The target is the small subunit of a bacterial acetolactate synthase.

Target sequence: MANHAHTVLDILVNNHPGVMAHVTGLFSRRAFNVEAILCLPVADSATSRIWLLVNEDGRLDQMLRQMRKLQDVYEVTASTEYLKVFADLTASMNTESNVLIAD

Starting nanobody: QVQLVESGGGLVQAGGSLRLSCAASGSTLSVYLNGWYRQAPGKQRELVAAIDFDGSTNYADSVKGRFTISRGNAKNTVYLQMNSLSVEDTAVYYCAAEPIKVTRDGYTPLGYDYWGQGTQVTVSS

The two are predicted to dock like this:
């Protein structure tokens, strides 16, 4: 099977309880798989960035149209720029455990 | 990475037609601003046609009524139908995709493009 091309959805959100569930819920209701997720706060603001790793899919434009309507979503960008971040994190998780925090 | 590959160029007689295709890999074109540009020898590259996230189209004045941009989302391909070609249309044609921020009521281009390698269109009299 050929490798599926991936994209990252970079989503700027109001850091409100439940925002992650609202965003990911759109995907699950449409049976659209999310391969990975990263959510980090934006410094000096009440916002966070959510990066969703997804397969390229003809429904992506529909997902962006629905996501822009969510109350806590400010911006959505589809990008291949961040794919290496997820590859590096995957490599780290698949090698020796990173126990720096636990030590 | 986003890769764009143009095809459909070639030699055509004046008054003729060509259909250019731009196939993408590593991206879904419908979530980008898509465009066709051309560059004739010794001239600056110019926008020929664009299609936005909402499906609206825009054309250079020199091609209005003769060229049509369209997007086949199921095939992840952007097309340029070129009719009534003249020698002034001779150029290398480039496909471009520009990432956008999608907001509640619109979009904002990010200001950089992914480009294809170009396809030559030559119109002879």
């Amino acid at each position: 099977m050929a490798n599926h091309a991936h994209t990252v959805l970079d989503i700027l959100v109001n850091n409100h309880p439940g925002v992650m569930a609202h965003v990911t819920g759109l995907f699950s209701r449409r049976a659209f798989n999310v391969e990975a997720i990263l959510c980090l706060p934006v410094a000096d603001s009440a916002t966070s960035r959510i990066w969703l790793l997804v397969n390229e899919d003809g429904r992506l434009d529909q997902m962006l149209r629905q996501m822009r309507k969510l109350q806590d979503v400010y911006e959505v960008t589809a990008s291949t720029e961040y794919l290496k971040v997820f590859a590096d994190l995957t490599a780290s998780m698949n090698t020796e455990s990173n126990v720096l925090i636990a030590d | 990475q986003v890769q764009l590959v143009e095809s459909g160029g070639g030699l055509v007689q004046a008054g003729g037609s060509l259909r250019l295709s731009c196939a993408a890999s590593g991206s879904t074109l419908s979530v980008y601003l898509n465009g066709w540009y051309r560059q004739a020898p010794g001239k600056q590259r110019e926008l020929v046609a664009a299609i936005d996230f909402d499906g609206s189209t825009n054309y250079a004045d020199s091609v209005k009524g003769r060229f049509t941009i369209s997007r086949g989302n199921a095939k992840n391909t952007v097309y340029l139908q070129m009719n009534s070609l003249s020698v002034e249309d001779t150029a290398v044609y480039y496909c471009a995709a520009e990432p956008i921020k999608v907001t509640r009521d619109g979009y904002t281009p990010l200001g950089y493009d992914y480009w294809g390698q170009g396809t030559q269109v030559t119109v002879s009299s």

All structures and binding effects here are predicted rather than measured, and may be mistaken.

Q: The binder's F53, in CDR2, rests against target D61, L64, R65 and R68 and makes a backbone hydrogen bond to R65. Does F53→V make this binder stickier?

A: No, it is predicted to be far less sticky, and the starting design remains the current lead. No reliable binding position emerges. Valine is probably too short to cover this stretch of helix as the ring does.

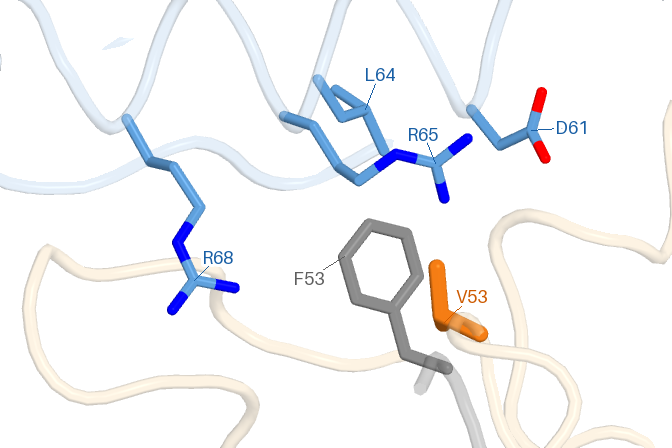
F53→V beside target D61, L64, R65 and R68, with the old side chain gray, the new one orange and target residues blue. Only one of the repeated predictions is pictured each time, with dashes for its possible hydrogen bonds; the text goes by what most predictions agree on, which may be fewer bonds.

Q: In CDR3, V102 leans on target R68 and pairs backbones with target V76. Is V102→Y favourable or unfavourable for binding?

A: Strongly unfavourable in the prediction, so it is dropped. The binder's placement becomes uncertain. A bulky ring may not fit where the two backbones meet.

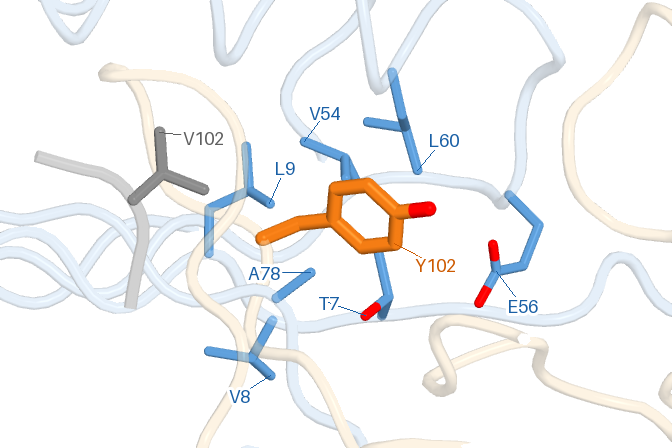
V102→Y laid onto the earlier pose, with target residues including V8, L9, L60 and A78.

Q: G26, in CDR1, only grazes target A5, H6, E56 and T80. Would G26→A hurt how this binder sticks?

A: No, it is predicted to help greatly, and the variant becomes the current lead. A26 merely brushes target A5 and E56, but binder T28 gains a hydrogen bond to the backbone of target D57. The binder's framework K75 also settles against target G58 and bonds to its backbone. Alanine is less flexible than glycine and may steady the loop.

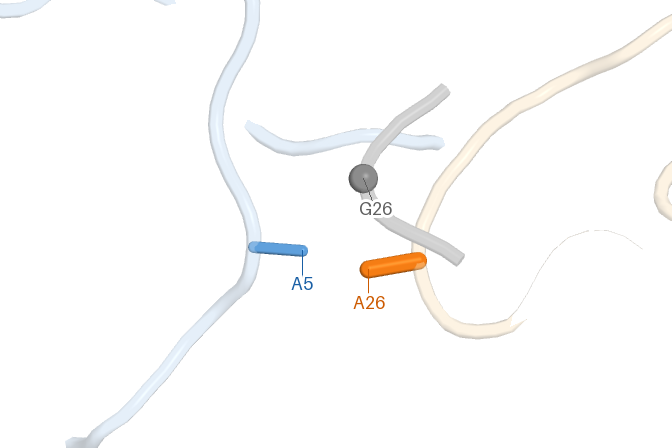
G26→A near target A5.

Q: D105, in CDR3, has only glancing contact with target R68. Is binding lost with D105→T?

A: No, predicted binding is preserved, and the current lead stays. Threonine skims the same arginine, which suggests that the charge here contributes little.

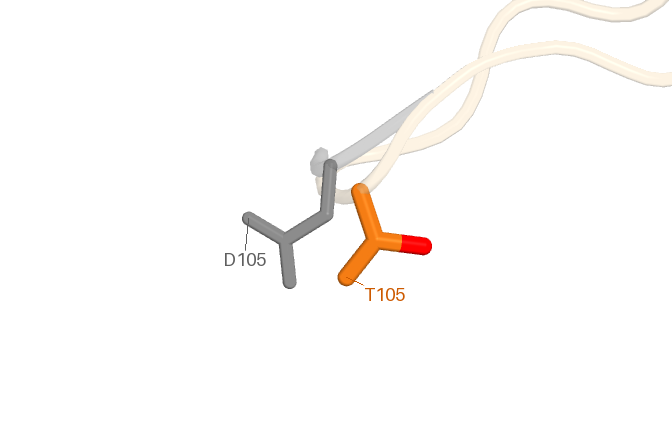
D105→T, with no target residue close enough to be drawn.

Q: S27, in CDR1, lightly touches target E56. Does S27→N make the binder stickier?

A: No, it is modelled as about equally sticky and is not kept. Asparagine hydrogen-bonds to target E56, binder R104 gains a backbone hydrogen bond to target R68, and binder L110 meets target T77. These additions do not explain the unchanged result.

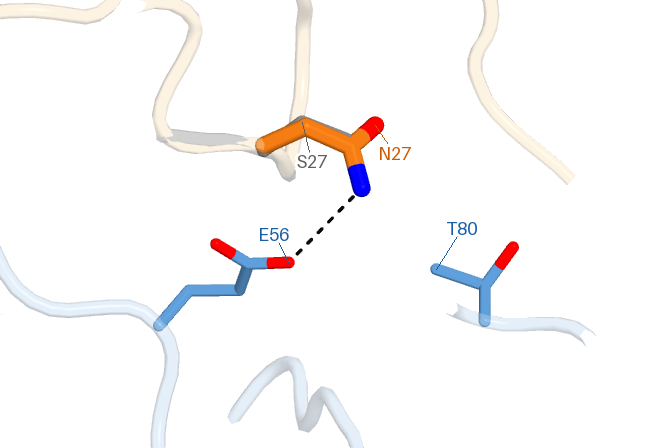
S27→N near target E56 and T80.

Q: In the current lead, F53 lies against target D61, L64 and R65, with a backbone hydrogen bond to R65. Is F53→W favourable or unfavourable?

A: Unfavourable, as computed, so phenylalanine stays. Tryptophan keeps the backbone bond, hydrogen-bonds to target D61 and covers L64, R65 and R68, while binder R104 gains a backbone bond to R68. However, binder S30 loses its hydrogen bond to target D61, and binder D54 its salt bridge to target R68. The larger ring may displace its neighbours.

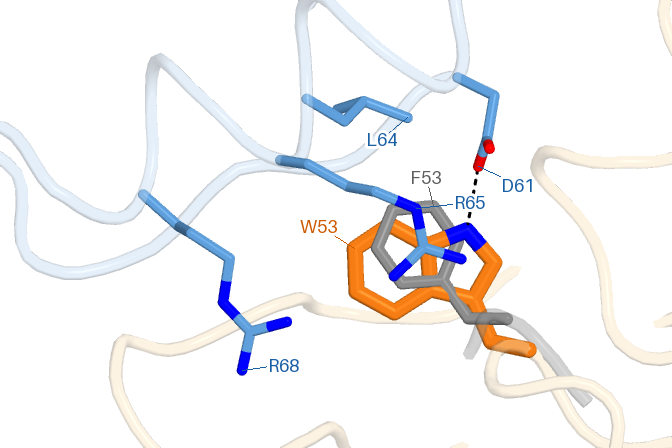
F53→W beside target D61, L64, R65 and R68.

Q: I100, in CDR3, scarcely reaches target V76 and T77. Would I100→T hurt how the binder sticks?

A: Yes, it is predicted to hurt badly and is discarded. No dependable complex is found. The faint contacts do not account for this, though isoleucine's hydrophobic bulk might support the loop's shape.

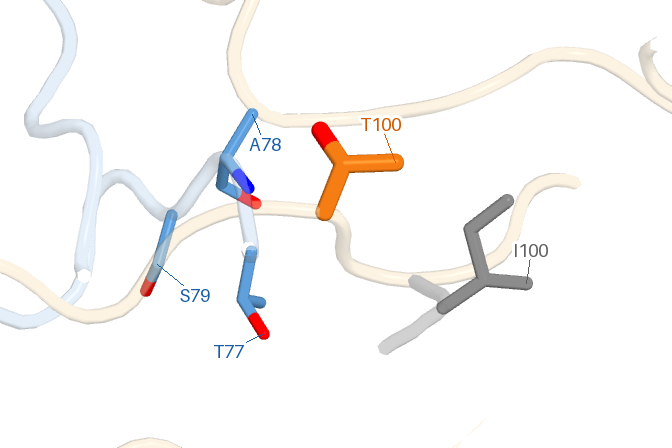
I100→T laid onto the earlier pose, near target T77, A78 and S79.

Q: V31, in CDR1, nestles among target L60, D61, L64 and A78. Is binding lost with V31→A?

A: Yes, predicted binding declines sharply, and valine stays. The variant cannot be placed with confidence. Losing two methyl groups probably leaves this largely hydrophobic patch underfilled.

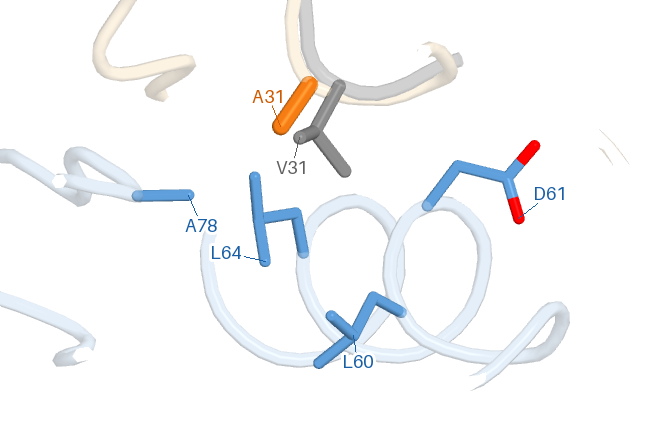
V31→A laid onto the earlier pose, among target L60, D61, L64 and A78.

Q: K101, in CDR3, lies along target E75 and forms a salt bridge with it. Does K101→S make the binder stickier?

A: No, it is expected to be much less sticky, so the current lead is unchanged. No clear docking arrangement remains. Serine lacks both the charge and the reach that probably secure the loop to this strand.

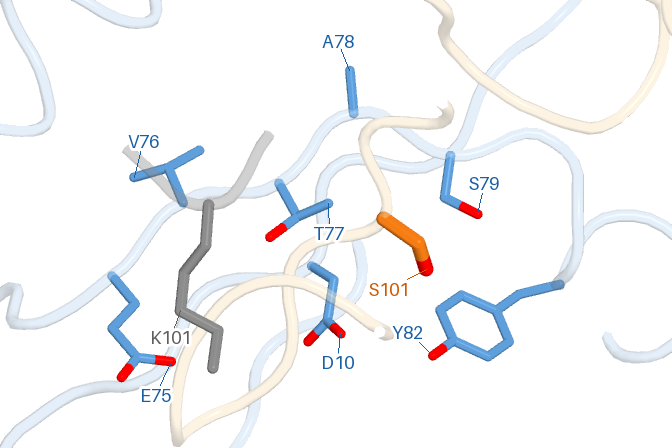
K101→S laid onto the earlier pose, with target residues including E75, V76 and T77.

Q: D54, in CDR2, forms a salt bridge with target R68. Is D54→S favourable or unfavourable?

A: Neither; it looks neutral in the prediction and is not adopted. Serine makes no lasting target contact. Aspartate's bridge may earn little more than it costs to strip water from the charges.

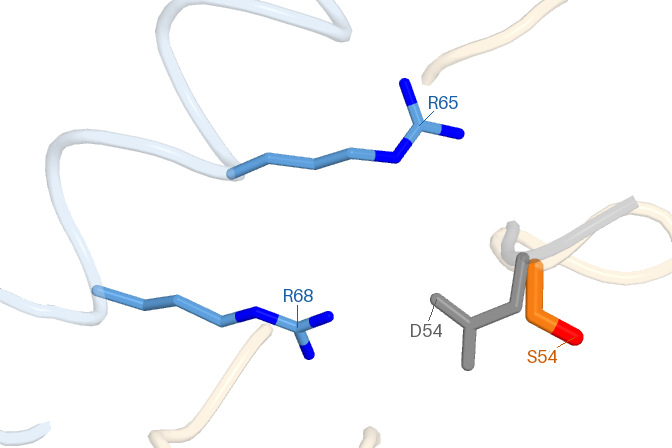
D54→S near target R65 and R68.

Q: P99, in CDR3, has no consistent contact with the target. Would P99→R hurt how the binder sticks?

A: No, it is expected to help, and it joins A26 in the current lead. Arginine rests on target S79 and hydrogen-bonds to it. Its length probably extends the loop's hold along the strand.

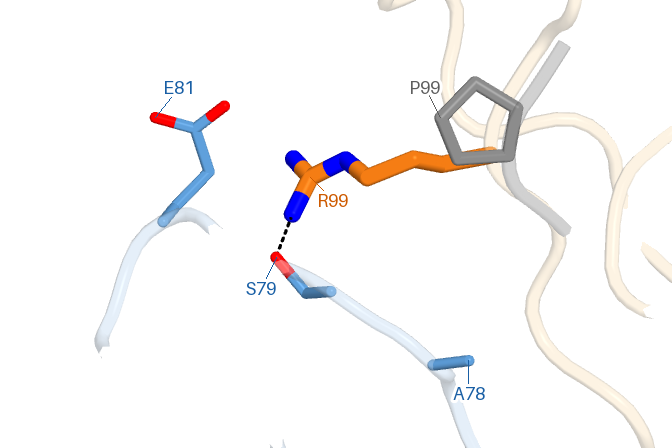
P99→R near target A78, S79 and E81.

Q: With binder R99 in place, V31 still sits among target L60, D61, L64 and A78. Is binding lost with V31→A at this step?

A: Yes, computed binding again falls steeply, and valine is retained. The binder finds no convincing position, so the added CDR3 contact apparently cannot replace this hydrophobic packing.

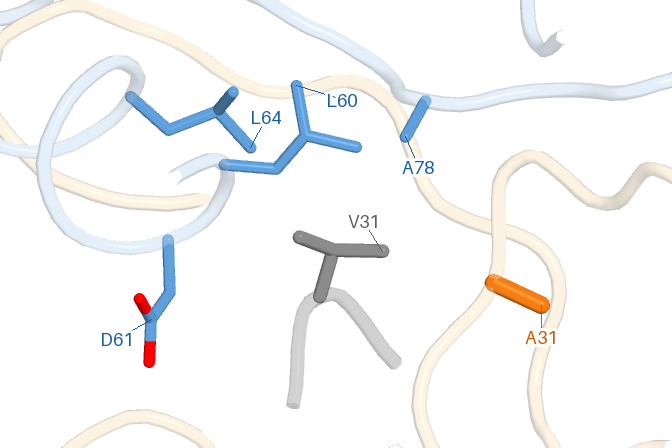
V31→A laid onto the pose of the R99 design, among target L60, D61, L64 and A78.

Q: The binder's D54 now forms salt bridges with target R65 and R68. Does D54→E make it stickier?

A: Yes, it is predicted to be stickier, and the substitution enters the current lead. Glutamate lies against target R65 and bridges to R68. Binder T28 now presses on target D57, and binder I100 gains a backbone hydrogen bond to target T77. Meanwhile, binder V31 and F53 ease off target D61, and F53 off R68. Since serine is neutral here, the gain may reflect longer reach and a resettled interface more than charge alone.

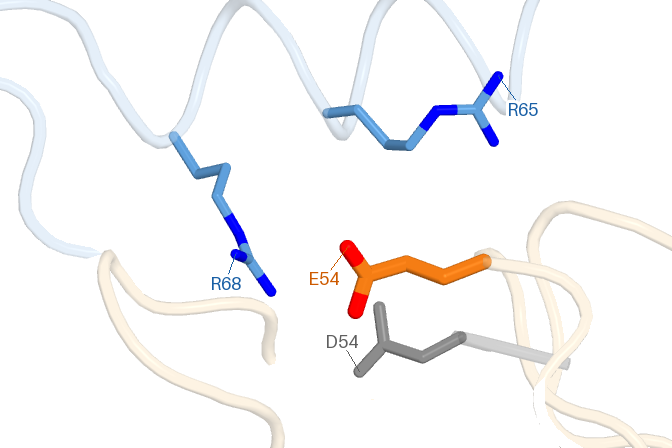
D54→E near target R65 and R68.

Q: The binder's V102 now fits against target R68 and V76, still pairing backbones with V76. Is V102→A favourable or unfavourable?

A: Very unfavourable, as modelled, so it is set aside. The binder shifts, leaving alanine just brushing target Y74. Binder Q1 loses its backbone bond to target T80, while binder T28 and F53 come off target D57 and L64, respectively. Taken with the tyrosine result, this suggests a site suited to valine's size.

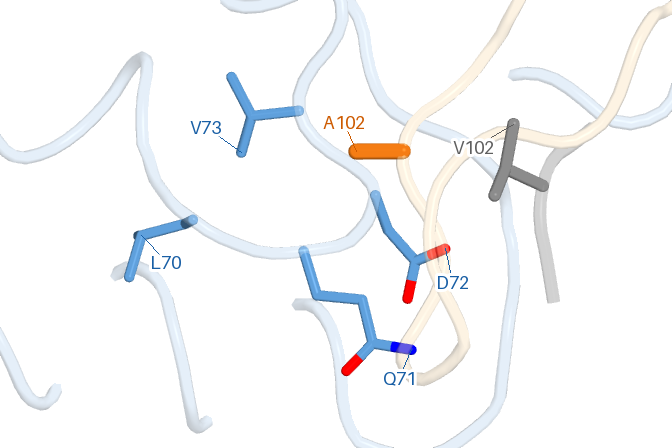
V102→A with the old binder laid onto the new pose, near target L70, Q71, D72 and V73.

Q: The binder's R99 touches and hydrogen-bonds to target S79. Would R99→G hurt how it sticks?

A: Yes, it is predicted to hurt, and arginine stays. Glycine holds no steady contact, although binder L110 now meets target T77. Both glycine and proline trail arginine, so its benefit likely comes from the side chain itself.

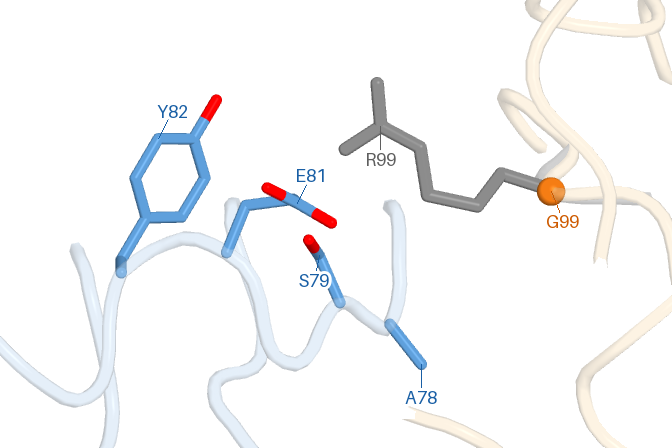
R99→G near target A78, S79, E81 and Y82.

Q: The binder's F53 now covers target L64 and R65, keeping its backbone hydrogen bond to R65. Is binding lost with F53→Y?

A: No, modelled binding is preserved, and the current lead stands. Tyrosine keeps those contacts and hydrogen-bonds to target R68, while binder R99 gains a salt bridge to target E81. Hydrogen bonds from binder R104 to target L70 and from binder G106 to target R68 disappear. The similar ring seems to fit, with gains and losses perhaps cancelling.

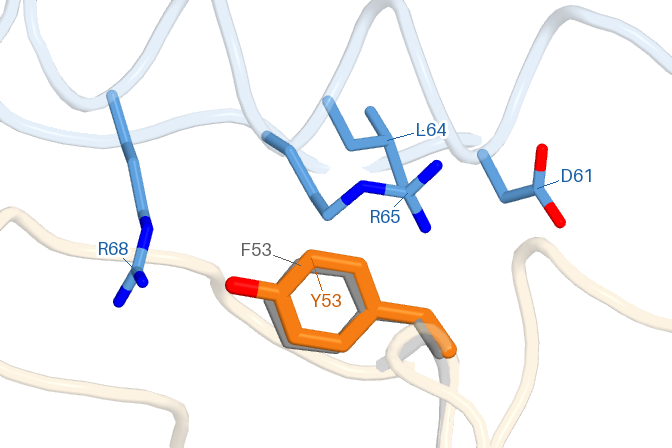
F53→Y beside target D61, L64, R65 and R68.

The best design overall carries G26→A/D54→E/P99→R. It has a confidently modelled interface and is predicted to bind far better than the start.

Final sequence: QVQLVESGGGLVQAGGSLRLSCAASASTLSVYLNGWYRQAPGKQRELVAAIDFEGSTNYADSVKGRFTISRGNAKNTVYLQMNSLSVEDTAVYYCAAERIKVTRDGYTPLGYDYWGQGTQVTVSS

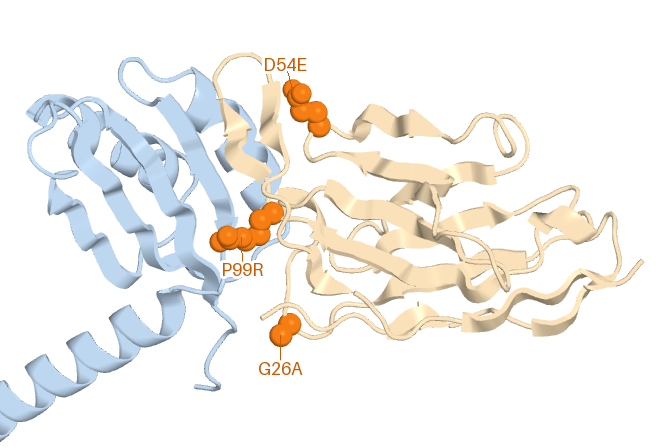
The final complex, with the target pale blue, the binder pale orange and side chains that differ from the start as orange spheres.

Against the target's helix, the predictions favour valine at binder position 31 to meet target L60 and L64, a phenylalanine-sized aromatic ring at 53, and glutamate at 54 to reach target R65 and R68. Along the target's strand, they favour a CDR3 with arginine at 99 for target S79, hydrophobic isoleucine at 100, positively charged lysine at 101 for target E75, and compact valine at 102 against target V76. Alanine is preferred to glycine at binder position 26, probably for loop shape.

They argue against shrinking binder residues 31, 53, 99, 101 or 102, making 100 smaller and polar, or placing tryptophan at 53 or tyrosine at 102. The polar substitutions tried at 27 and 105 bring no predicted gain, even where a hydrogen bond is added.